Nanobody substitutions against 3-deoxy-manno-octulosonate cytidylyltransferase

The target is bacterial 3-deoxy-manno-octulosonate cytidylyltransferase: MKITGVIPARWGSSRFPGKPLVMIDSKTMIRRVYDQAKKSKLITNVIVATDDIRIANEIINSGGEAVMTSSEHNTGTDRISEAIKKIGNKAGEIIVNIQGDEPFINPKTIDIAIKELIKNKDAVVSTPVKKISNEKEILNENIVKVAKDEKGYALYFSRSVIPFNRSKKKINYYKHIGLYVYRKNFLSKFVKMKQSENEIAESLEQLRILDNGYKIKTVVIKEESISIDTPADLKKIKKK

The starting nanobody, numbered sequentially along its chain: EVQLVESGGGLVQAGGSLRLSCVASGISLRNNLLAWYRQPPGNERDWVATIYQDRTYYADSVKGRFTVSRDNAKNTLYLQMNSLEPEDTATYYCWDGNTLIWGQGTLVTVSS

Predicted structure:
């Protein structure tokens, strides 16, 4: 079974231009993400999908593979869809969207998410969630909360606190980890779907999936990696 | 269907020159991300040079000796190799970044 890891990376950002090429120790961020993705036991090939030759050449120089994509994409998912279309039959049946700003992503998390999609044929997407242990995160609108059913299917994603705890008992809250595993055929449908009202309201792309009656299977993981969104986030990094 | 075919390899004495060609069929090379790689005998494949539009990039080991270019009218990628050294002995491959297609390779042997 072919399984393609795709790392979207763009040059432009108002907060952090050239972010994929920022040095973390002795390697660029994008190179670190690429190297972590290559450690997956289930991914059969990894490509970087980018709009800028500087990013592409960084990957090519290290012996990796990159695909040039339009600078006009508004989302990483649209960029990935273009890359998959360009490579045609070299694309796997399963596509893994790996965020380009998680230089220490755990390859076991990637493999667990892939296995979960393969095992659950009625889902079109799988994605990790993590039990929230830091209670400050529950109220943080930049941390996406997930309500899931007893079989682990996503019921809703929100920047608000979900579920509402009326019982006054301790309950578990789960946060979404921004790694997505798609069936290739669904990904091509997904990018053609109109944005849904809930997607627009929450600014959460995955809600388009749920609002169109498709299933997302979650998988609980224990470890997460640090994302780099701004130059200030570089101070959070410890070498691992 | 889509193919990349390298040619121009052969035996050459150290200090000599060769020009490799990579002809594409079934796809246009215009404005594509294109690269040359080489695989020395018994070793892994190494990156040599990249061209994208009118920008070129080279591995340190070949910088100043090798030149990558593209002829859009002939749908052909070139690698001009000058001042060849025995360490340049390898099978040379062209690669298209749009399709991720590799050529079958052309052998270059540099004798001392």
């Amino acid at each position: 079974m072919k399984i393609t890891g795709v790392i979207p990376a763009r040059w432009g950002s108002s907060r952090f231009p050239g972010k994929p090429l920022v040095m973390i120790d002795s390697k660029t961020m994008i190179r670190r993400v690429y190297d972590q993705a290559k450690k997956s036991k289930l991914i059969t090939n990894v490509i970087v999908a980018t709009d800028d030759i500087r990013i592409a050449n960084e990957i090519i120089n290290s012996g990796g593979e990159a695909v040039m994509t339009s600078s006009e994409h508004n989302t990483g998912t649209d960029r990935i869809s273009e890359a998959i279309k360009k490579i045609g039959n070299k694309a796997g049946e399963i596509i893994v969207n790996i965020q380009g700003d998680e230089p220490f992503i755990n390859p076991k998390t990637i493999d667990i998410a892939i296995k979960e999609l393969i095992k659950n044929k009625d889902a079109v997407v799988s994605t990790p969630v993590k039990k929230i242990s830091n209670e400050k995160e529950i109220l943080n609108e930049n941390i996406v909360k997930v309500a899931k059913d007893e079989k682990g299917y996503a019921l809703y994603f929100s920047r608000s606190v979900i579920p509402f705890n009326r019982s006054k008992k301790k309950i578990n809250y789960y946060k979404h980890i921004g790694l997505y595993v798609y069936r290739k055929n669904f990904l091509s449908k997904f990018v053609k779907m109109k944005q849904s009202e809930n997607e627009i309201a929450e600014s959460l792309e995955q809600l388009r999936i749920l609002d169109n009656g498709y299933k997302i299977k979650t998988v609980v993981i224990k470890e997460e990696s640090i994302s780099i969104d701004t130059p200030a986030d570089l101070k959070k990094i410890k070498k691992k | 269907e889509v193919q990349l075919v390298e040619s121009g390899g052969g035996l050459v004495q150290a200090g000599g020159s060769l020009r490799l060609s990579c002809v594409a069929s079934g796809i246009s090379l215009r404005n594509n991300l294109l690269a040359w790689y080489r695989q020395p005998p018994g070793n892994e494949r190494d990156w040599v040079a990249t061209i994208y539009q009118d920008r070129t990039y080279y591995a340190d080991s070949v910088k100043g000796r090798f030149t990558v270019s593209r002829d859009n009218a002939k749908n052909t990628l070139y690698l001009q190799m000058n001042s060849l050294e025995p360490e340049d002995t390898a099978t040379y491959y062209c690669w298209d970044g749009n399709t991720l297609i590799w050529g079958q390779g052309t052998l270059v042997t540099v004798s001392s």

All structures and binding outcomes here are computed predictions, and none has been measured in an experiment.

Problem: Would L33->Q, in CDR1, make the binder better?

Solution: Probably not; predicted binding is worse, and the starting design remains the current lead. The binder's L33 rests against target I60, on a helix, and M68, on a strand. With glutamine, no reliable binding arrangement emerges. A polar amide is probably a poor partner for these hydrophobic side chains.

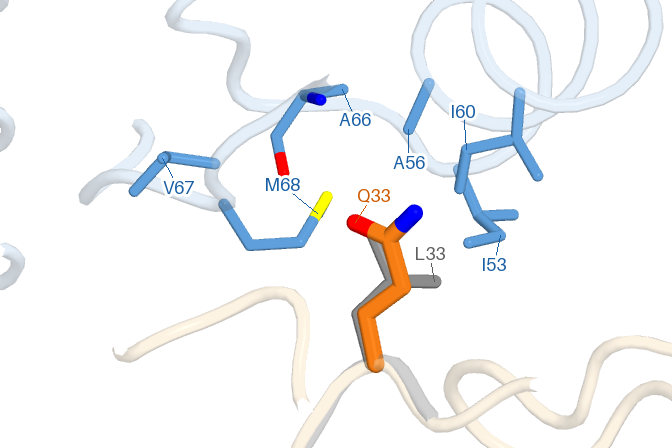
L33->Q overlaid on the earlier pose near target I60 and M68, with the old side chain gray, the new one orange and target residues blue. Dashes in these pictures mark polar contacts in a single prediction; some don't hold up in repeat predictions, and the text doesn't count them.

Problem: After L100->V, in CDR3, does the binder hold the target more or less avidly?

Solution: Less avidly, by prediction, so leucine stays. The binder's L100 lies against target E65 and V67 on a strand and I87 on a helix, whereas the valine variant cannot be placed with confidence. Valine is also hydrophobic, but it is shorter and branches closer to the backbone, so it may fail to span these residues.

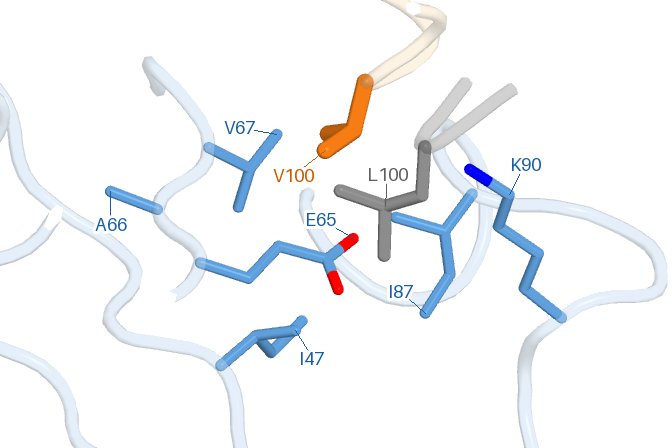
L100->V with target E65, V67 and I87.

Problem: How does L100->Y affect the thermodynamic favorability of binding?

Solution: It is predicted to go down, and the current lead stands. Leucine's contacts with target E65, V67 and I87 give way to an uncertain binding mode. Since both a smaller aliphatic residue and a larger aromatic one fare worse, this spot seems to select for leucine's size and shape.

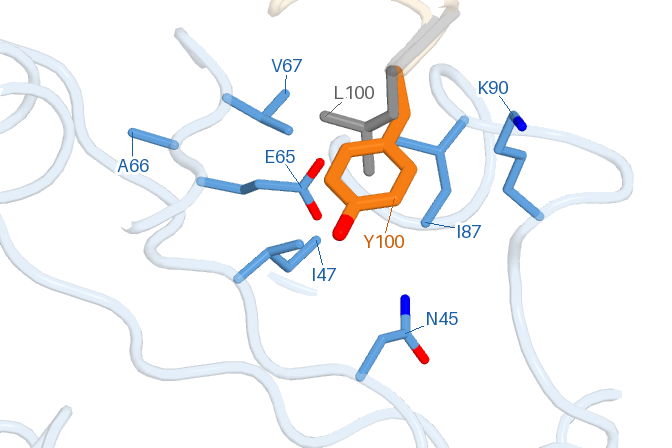
L100->Y overlaid on the earlier pose, with target E65, V67 and I87.

Problem: Is the CDR1 variant L33->I worth pursuing for binding?

Solution: Yes, it is predicted to bind far better, and it becomes the current lead. The binder's I33 keeps leucine's contacts with target I60 and M68 and also reaches I53 on the target helix. Leucine and isoleucine are isomers, so the gain probably comes from shape: moving the branch point appears to fit the same hydrophobic bulk more closely to this patch.

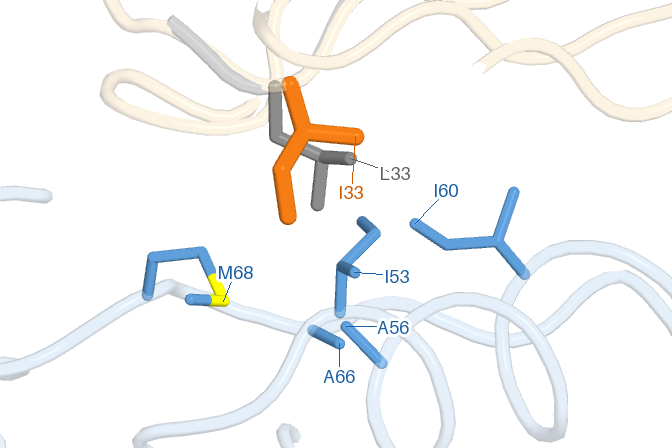
L33->I with target I53, I60 and M68.

Problem: Would T99->S, in CDR3, improve the binder?

Solution: Probably not; predicted binding is about the same, and threonine is retained. The binder's T99 only grazes target K86, I87 and K90, and serine still brushes I87 and K90. The methyl group that distinguishes the two seems to contribute little at this edge of the interface.

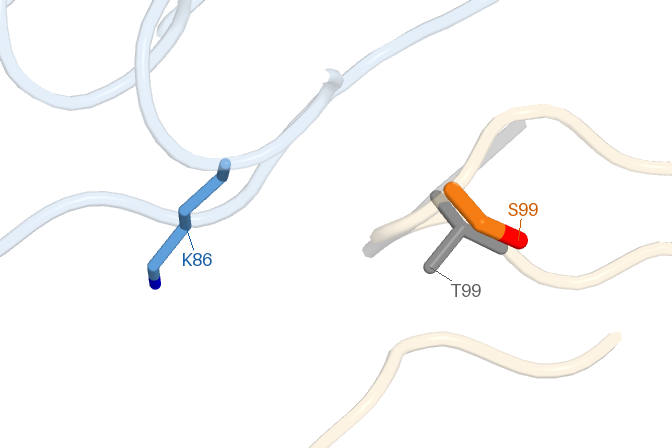
T99->S with target K86.

Problem: After N98->K, in CDR3, is binding more or less avid?

Solution: Far less avid, the prediction suggests, so the substitution is dropped. The binder's N98 makes only slight contact with target K86 and I87, yet the lysine variant has no dependable placement. A positive charge beside target K86 may be repelled, which would explain how a lightly engaged position can do so much harm.

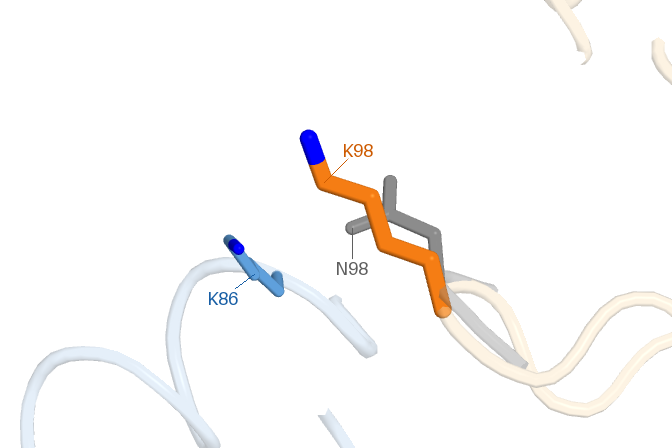
N98->K overlaid on the earlier pose, with target K86.

Problem: What does Y52->R, in CDR2, do to the favorability of binding?

Solution: The computed favorability falls sharply, and tyrosine stays. The binder's Y52 sits against target I53 and M68, the same hydrophobic patch that binder I33 uses. With arginine, the arrangement of the complex is uncertain. A flexible, charged side chain is probably a poor replacement for an aromatic ring covering nonpolar surface.

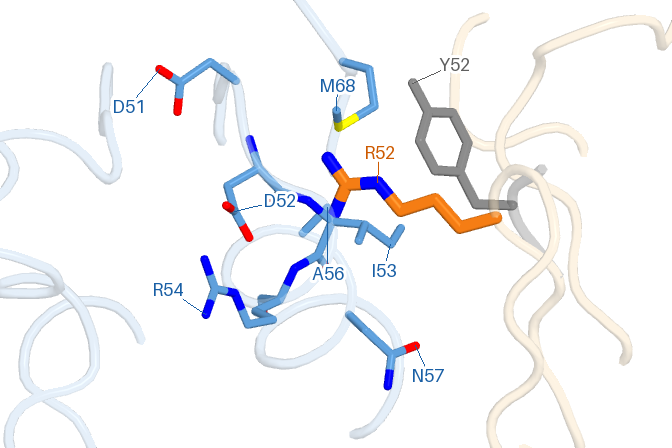
Y52->R overlaid on the earlier pose, with target I53, R54 and M68.

Problem: Is the CDR2 variant Y57->L worth pursuing?

Solution: No, it is expected to bind far worse, and the current lead is unchanged. The binder's Y57 lies along the target helix at I53 and N57, while the leucine variant finds no convincing fit. Leucine preserves hydrophobic character, but it may lack the reach and flat face needed to cover neighboring turns of the helix.

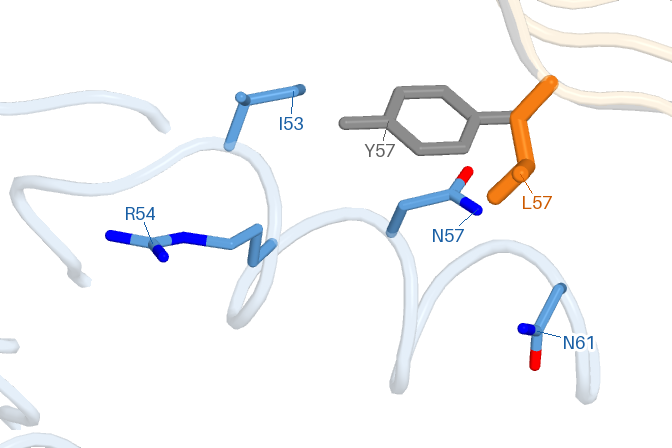
Y57->L overlaid on the earlier pose, with target I53 and N57.

Problem: Would G97->S, in CDR3, make the binder better?

Solution: Probably, yes; predicted binding improves, and L33->I + G97->S is now the current lead. Glycine lightly touches target A66 and V67, and serine adds a glancing contact with I87. The clearer changes are nearby: binder N98 gains a backbone-to-backbone hydrogen bond with target I87, and binder L100 now meets target I47. Serine is less flexible than glycine and may settle the loop into a shape that suits its neighbors.

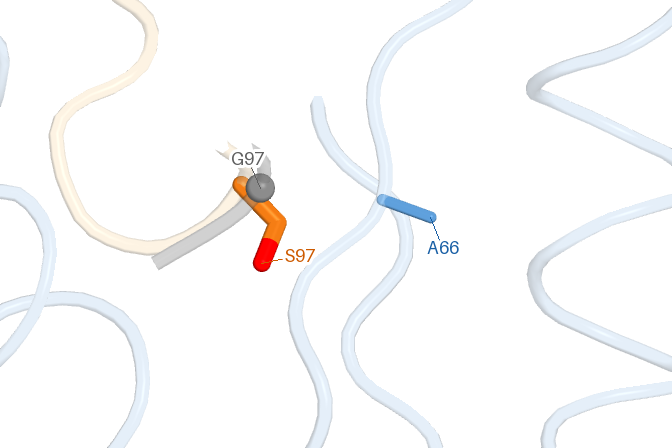
G97->S with target A66.

Problem: After I101->L, in CDR3, does the binder hold the target more or less avidly?

Solution: More avidly, by prediction, so the substitution joins the current lead. At binder position 101, isoleucine and leucine both just skim K90 in a target loop. The contacts do not explain the improvement.

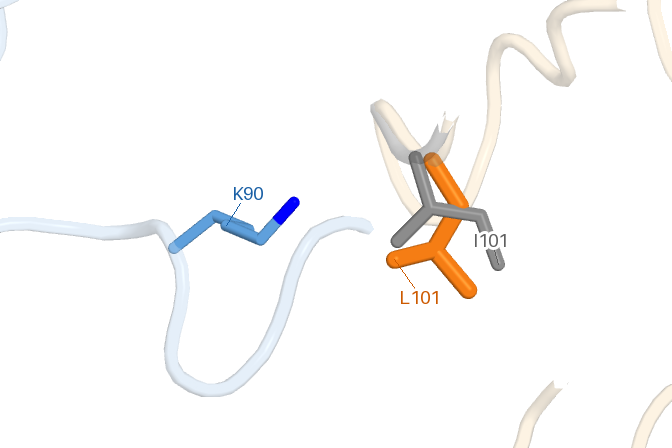
I101->L with target K90.

Problem: With G97->S + I101->L now in place, how does Y57->L affect the favorability of binding?

Solution: It again drops steeply in the prediction, and tyrosine is kept. This time the complex can be interpreted: binder L57 still contacts target N57 but loses I53. Binder W47 gains contact with target N57, but hydrogen bonds disappear between binder W95 and target E65 and between the binder's L100 backbone and target K90. The tyrosine may therefore help set the orientation of the whole nanobody, with effects reaching CDR3.

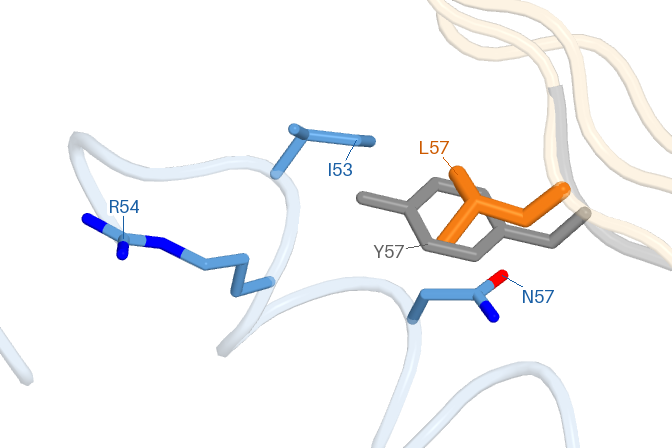
Y57->L with target I53, R54 and N57.

Problem: Is the CDR3 variant N98->D worth pursuing?

Solution: Not for binding, which is predicted to be about the same, so the current lead keeps asparagine. Aspartate preserves the backbone-to-backbone hydrogen bond with target I87 and adds contact with target K86. A negative charge thus seems tolerated where a positive one is not, consistent with the nearby target lysine, but the added contact brings no clear benefit.

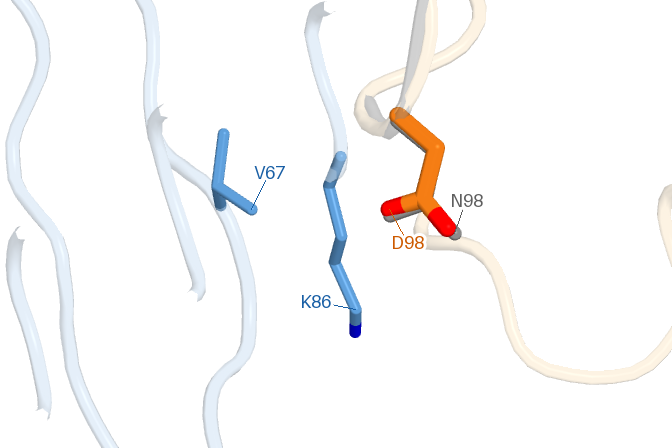
N98->D with target V67 and K86.

Problem: Would L100->P, in CDR3, improve the binder?

Solution: Probably not; modelled binding is far worse, and leucine stays. In the current lead, L100 nestles against target I47, E65, I87 and K90, and its backbone hydrogen-bonds to K90. The proline variant yields no trustworthy complex. Proline has less reach, restricts the backbone and lacks an amide hydrogen, so it could disturb both the packing and the hydrogen bond.

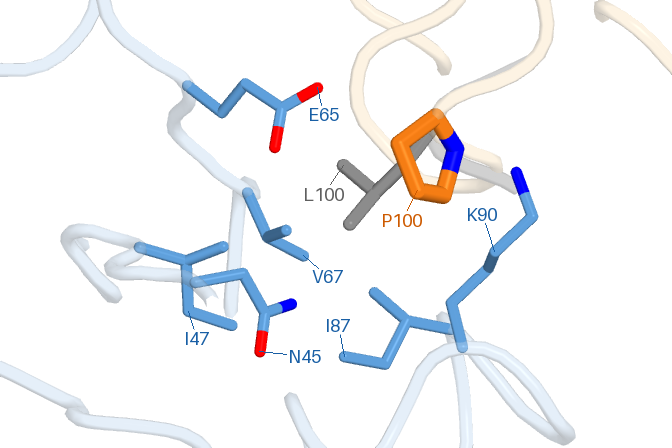
L100->P overlaid on the earlier pose, with target I47, E65, I87 and K90.

Problem: After T50->I, in CDR2, is binding more or less avid?

Solution: Much less avid, according to the prediction, and threonine is retained. The binder's T50 both touches and hydrogen-bonds to target N57, whereas the isoleucine variant's position on the target is unresolved. Isoleucine is similarly branched but larger and has no hydroxyl, so it probably crowds the target asparagine while depriving it of a polar partner.

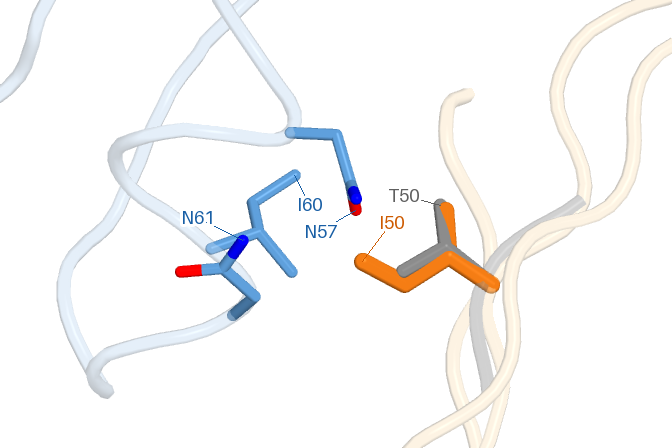
T50->I overlaid on the earlier pose, with target N57, I60 and N61.

Problem: How is the favorability of binding affected by N98->P, in CDR3?

Solution: It is predicted to go up, and this variant becomes the current lead. Binder position 98 gives up its backbone hydrogen bond with target I87, but the proline ring leans on target K86, and binder S97 gains a hydrogen bond to the backbone of target A66. Aspartate also contacts K86 without improving the outcome, so the likelier explanation is that proline stiffens the loop in a shape that positions S97 well.

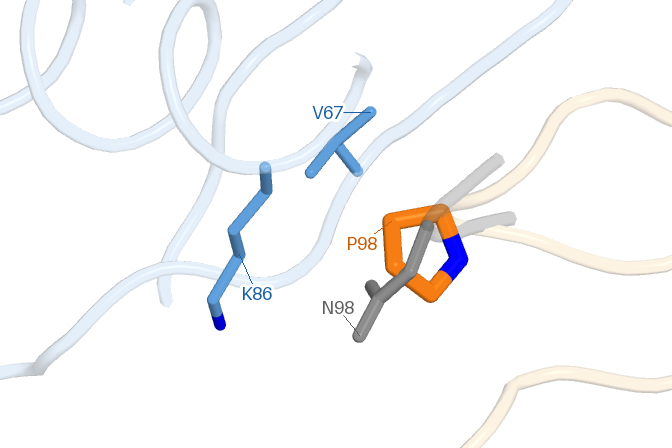
N98->P with target V67 and K86.

Problem: Is the CDR1 variant I33->S worth pursuing for binding?

Solution: No, it is predicted to bind far worse, and isoleucine stays. The binder's I33 bridges target I53, I60 and M68, and with serine no well-defined complex emerges. A small polar side chain probably leaves this patch poorly covered, in line with the earlier result for polar glutamine.

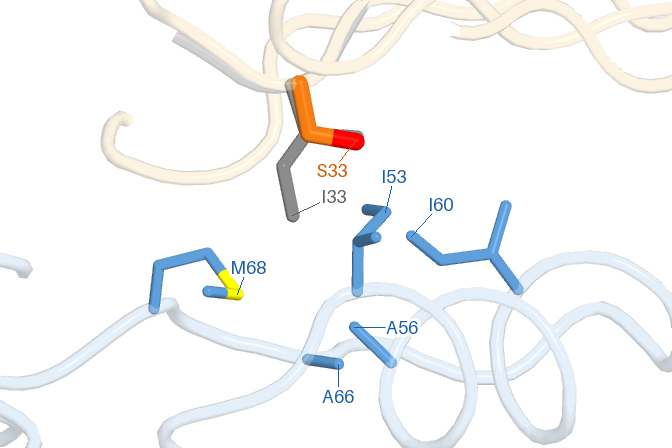
I33->S overlaid on the earlier pose, with target I53, I60 and M68.

The best design overall carries L33->I + G97->S + N98->P + I101->L. Its interface is confidently modelled, and it is predicted to bind far better than the starting nanobody.

Its sequence is: EVQLVESGGGLVQAGGSLRLSCVASGISLRNNILAWYRQPPGNERDWVATIYQDRTYYADSVKGRFTVSRDNAKNTLYLQMNSLEPEDTATYYCWDSPTLLWGQGTLVTVSS

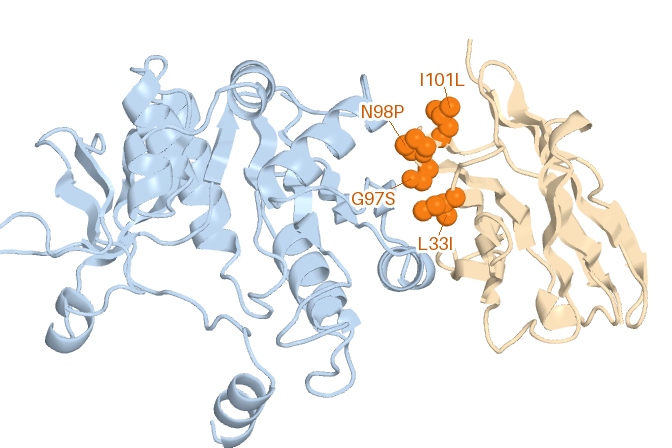
The whole final complex, with the target pale blue, the binder pale orange and the side chains that differ from the start as orange spheres.

Against this target, the predictions favor close hydrophobic coverage of target I53, I60 and M68. Isoleucine is the best residue tried at binder position 33, supported by tyrosines at 52 and 57, while position 50 favors threonine, a small hydrogen-bonding partner for target N57. In the final model, binder Y37 also hydrogen-bonds to the backbone of target I60, binder W47 covers target I60 and N61, binder R55 meets target I53, and binder W95 contacts target I60 and hydrogen-bonds to E65. These binder positions are never varied, so their preferences remain unknown.

In CDR3, the predictions favor leucine at 100, against target E65 and I87, and an apparently more restrained loop, with serine at 97 bonded to the target strand and proline at 98 beside target K86. Leucine is also favored at binder position 101, for no evident reason, while threonine and serine do about equally well at 99. The binder substitutions they disfavor are polar residues at 33, isoleucine at 50, arginine at 52, leucine at 57, lysine at 98, and valine, tyrosine or proline at 100.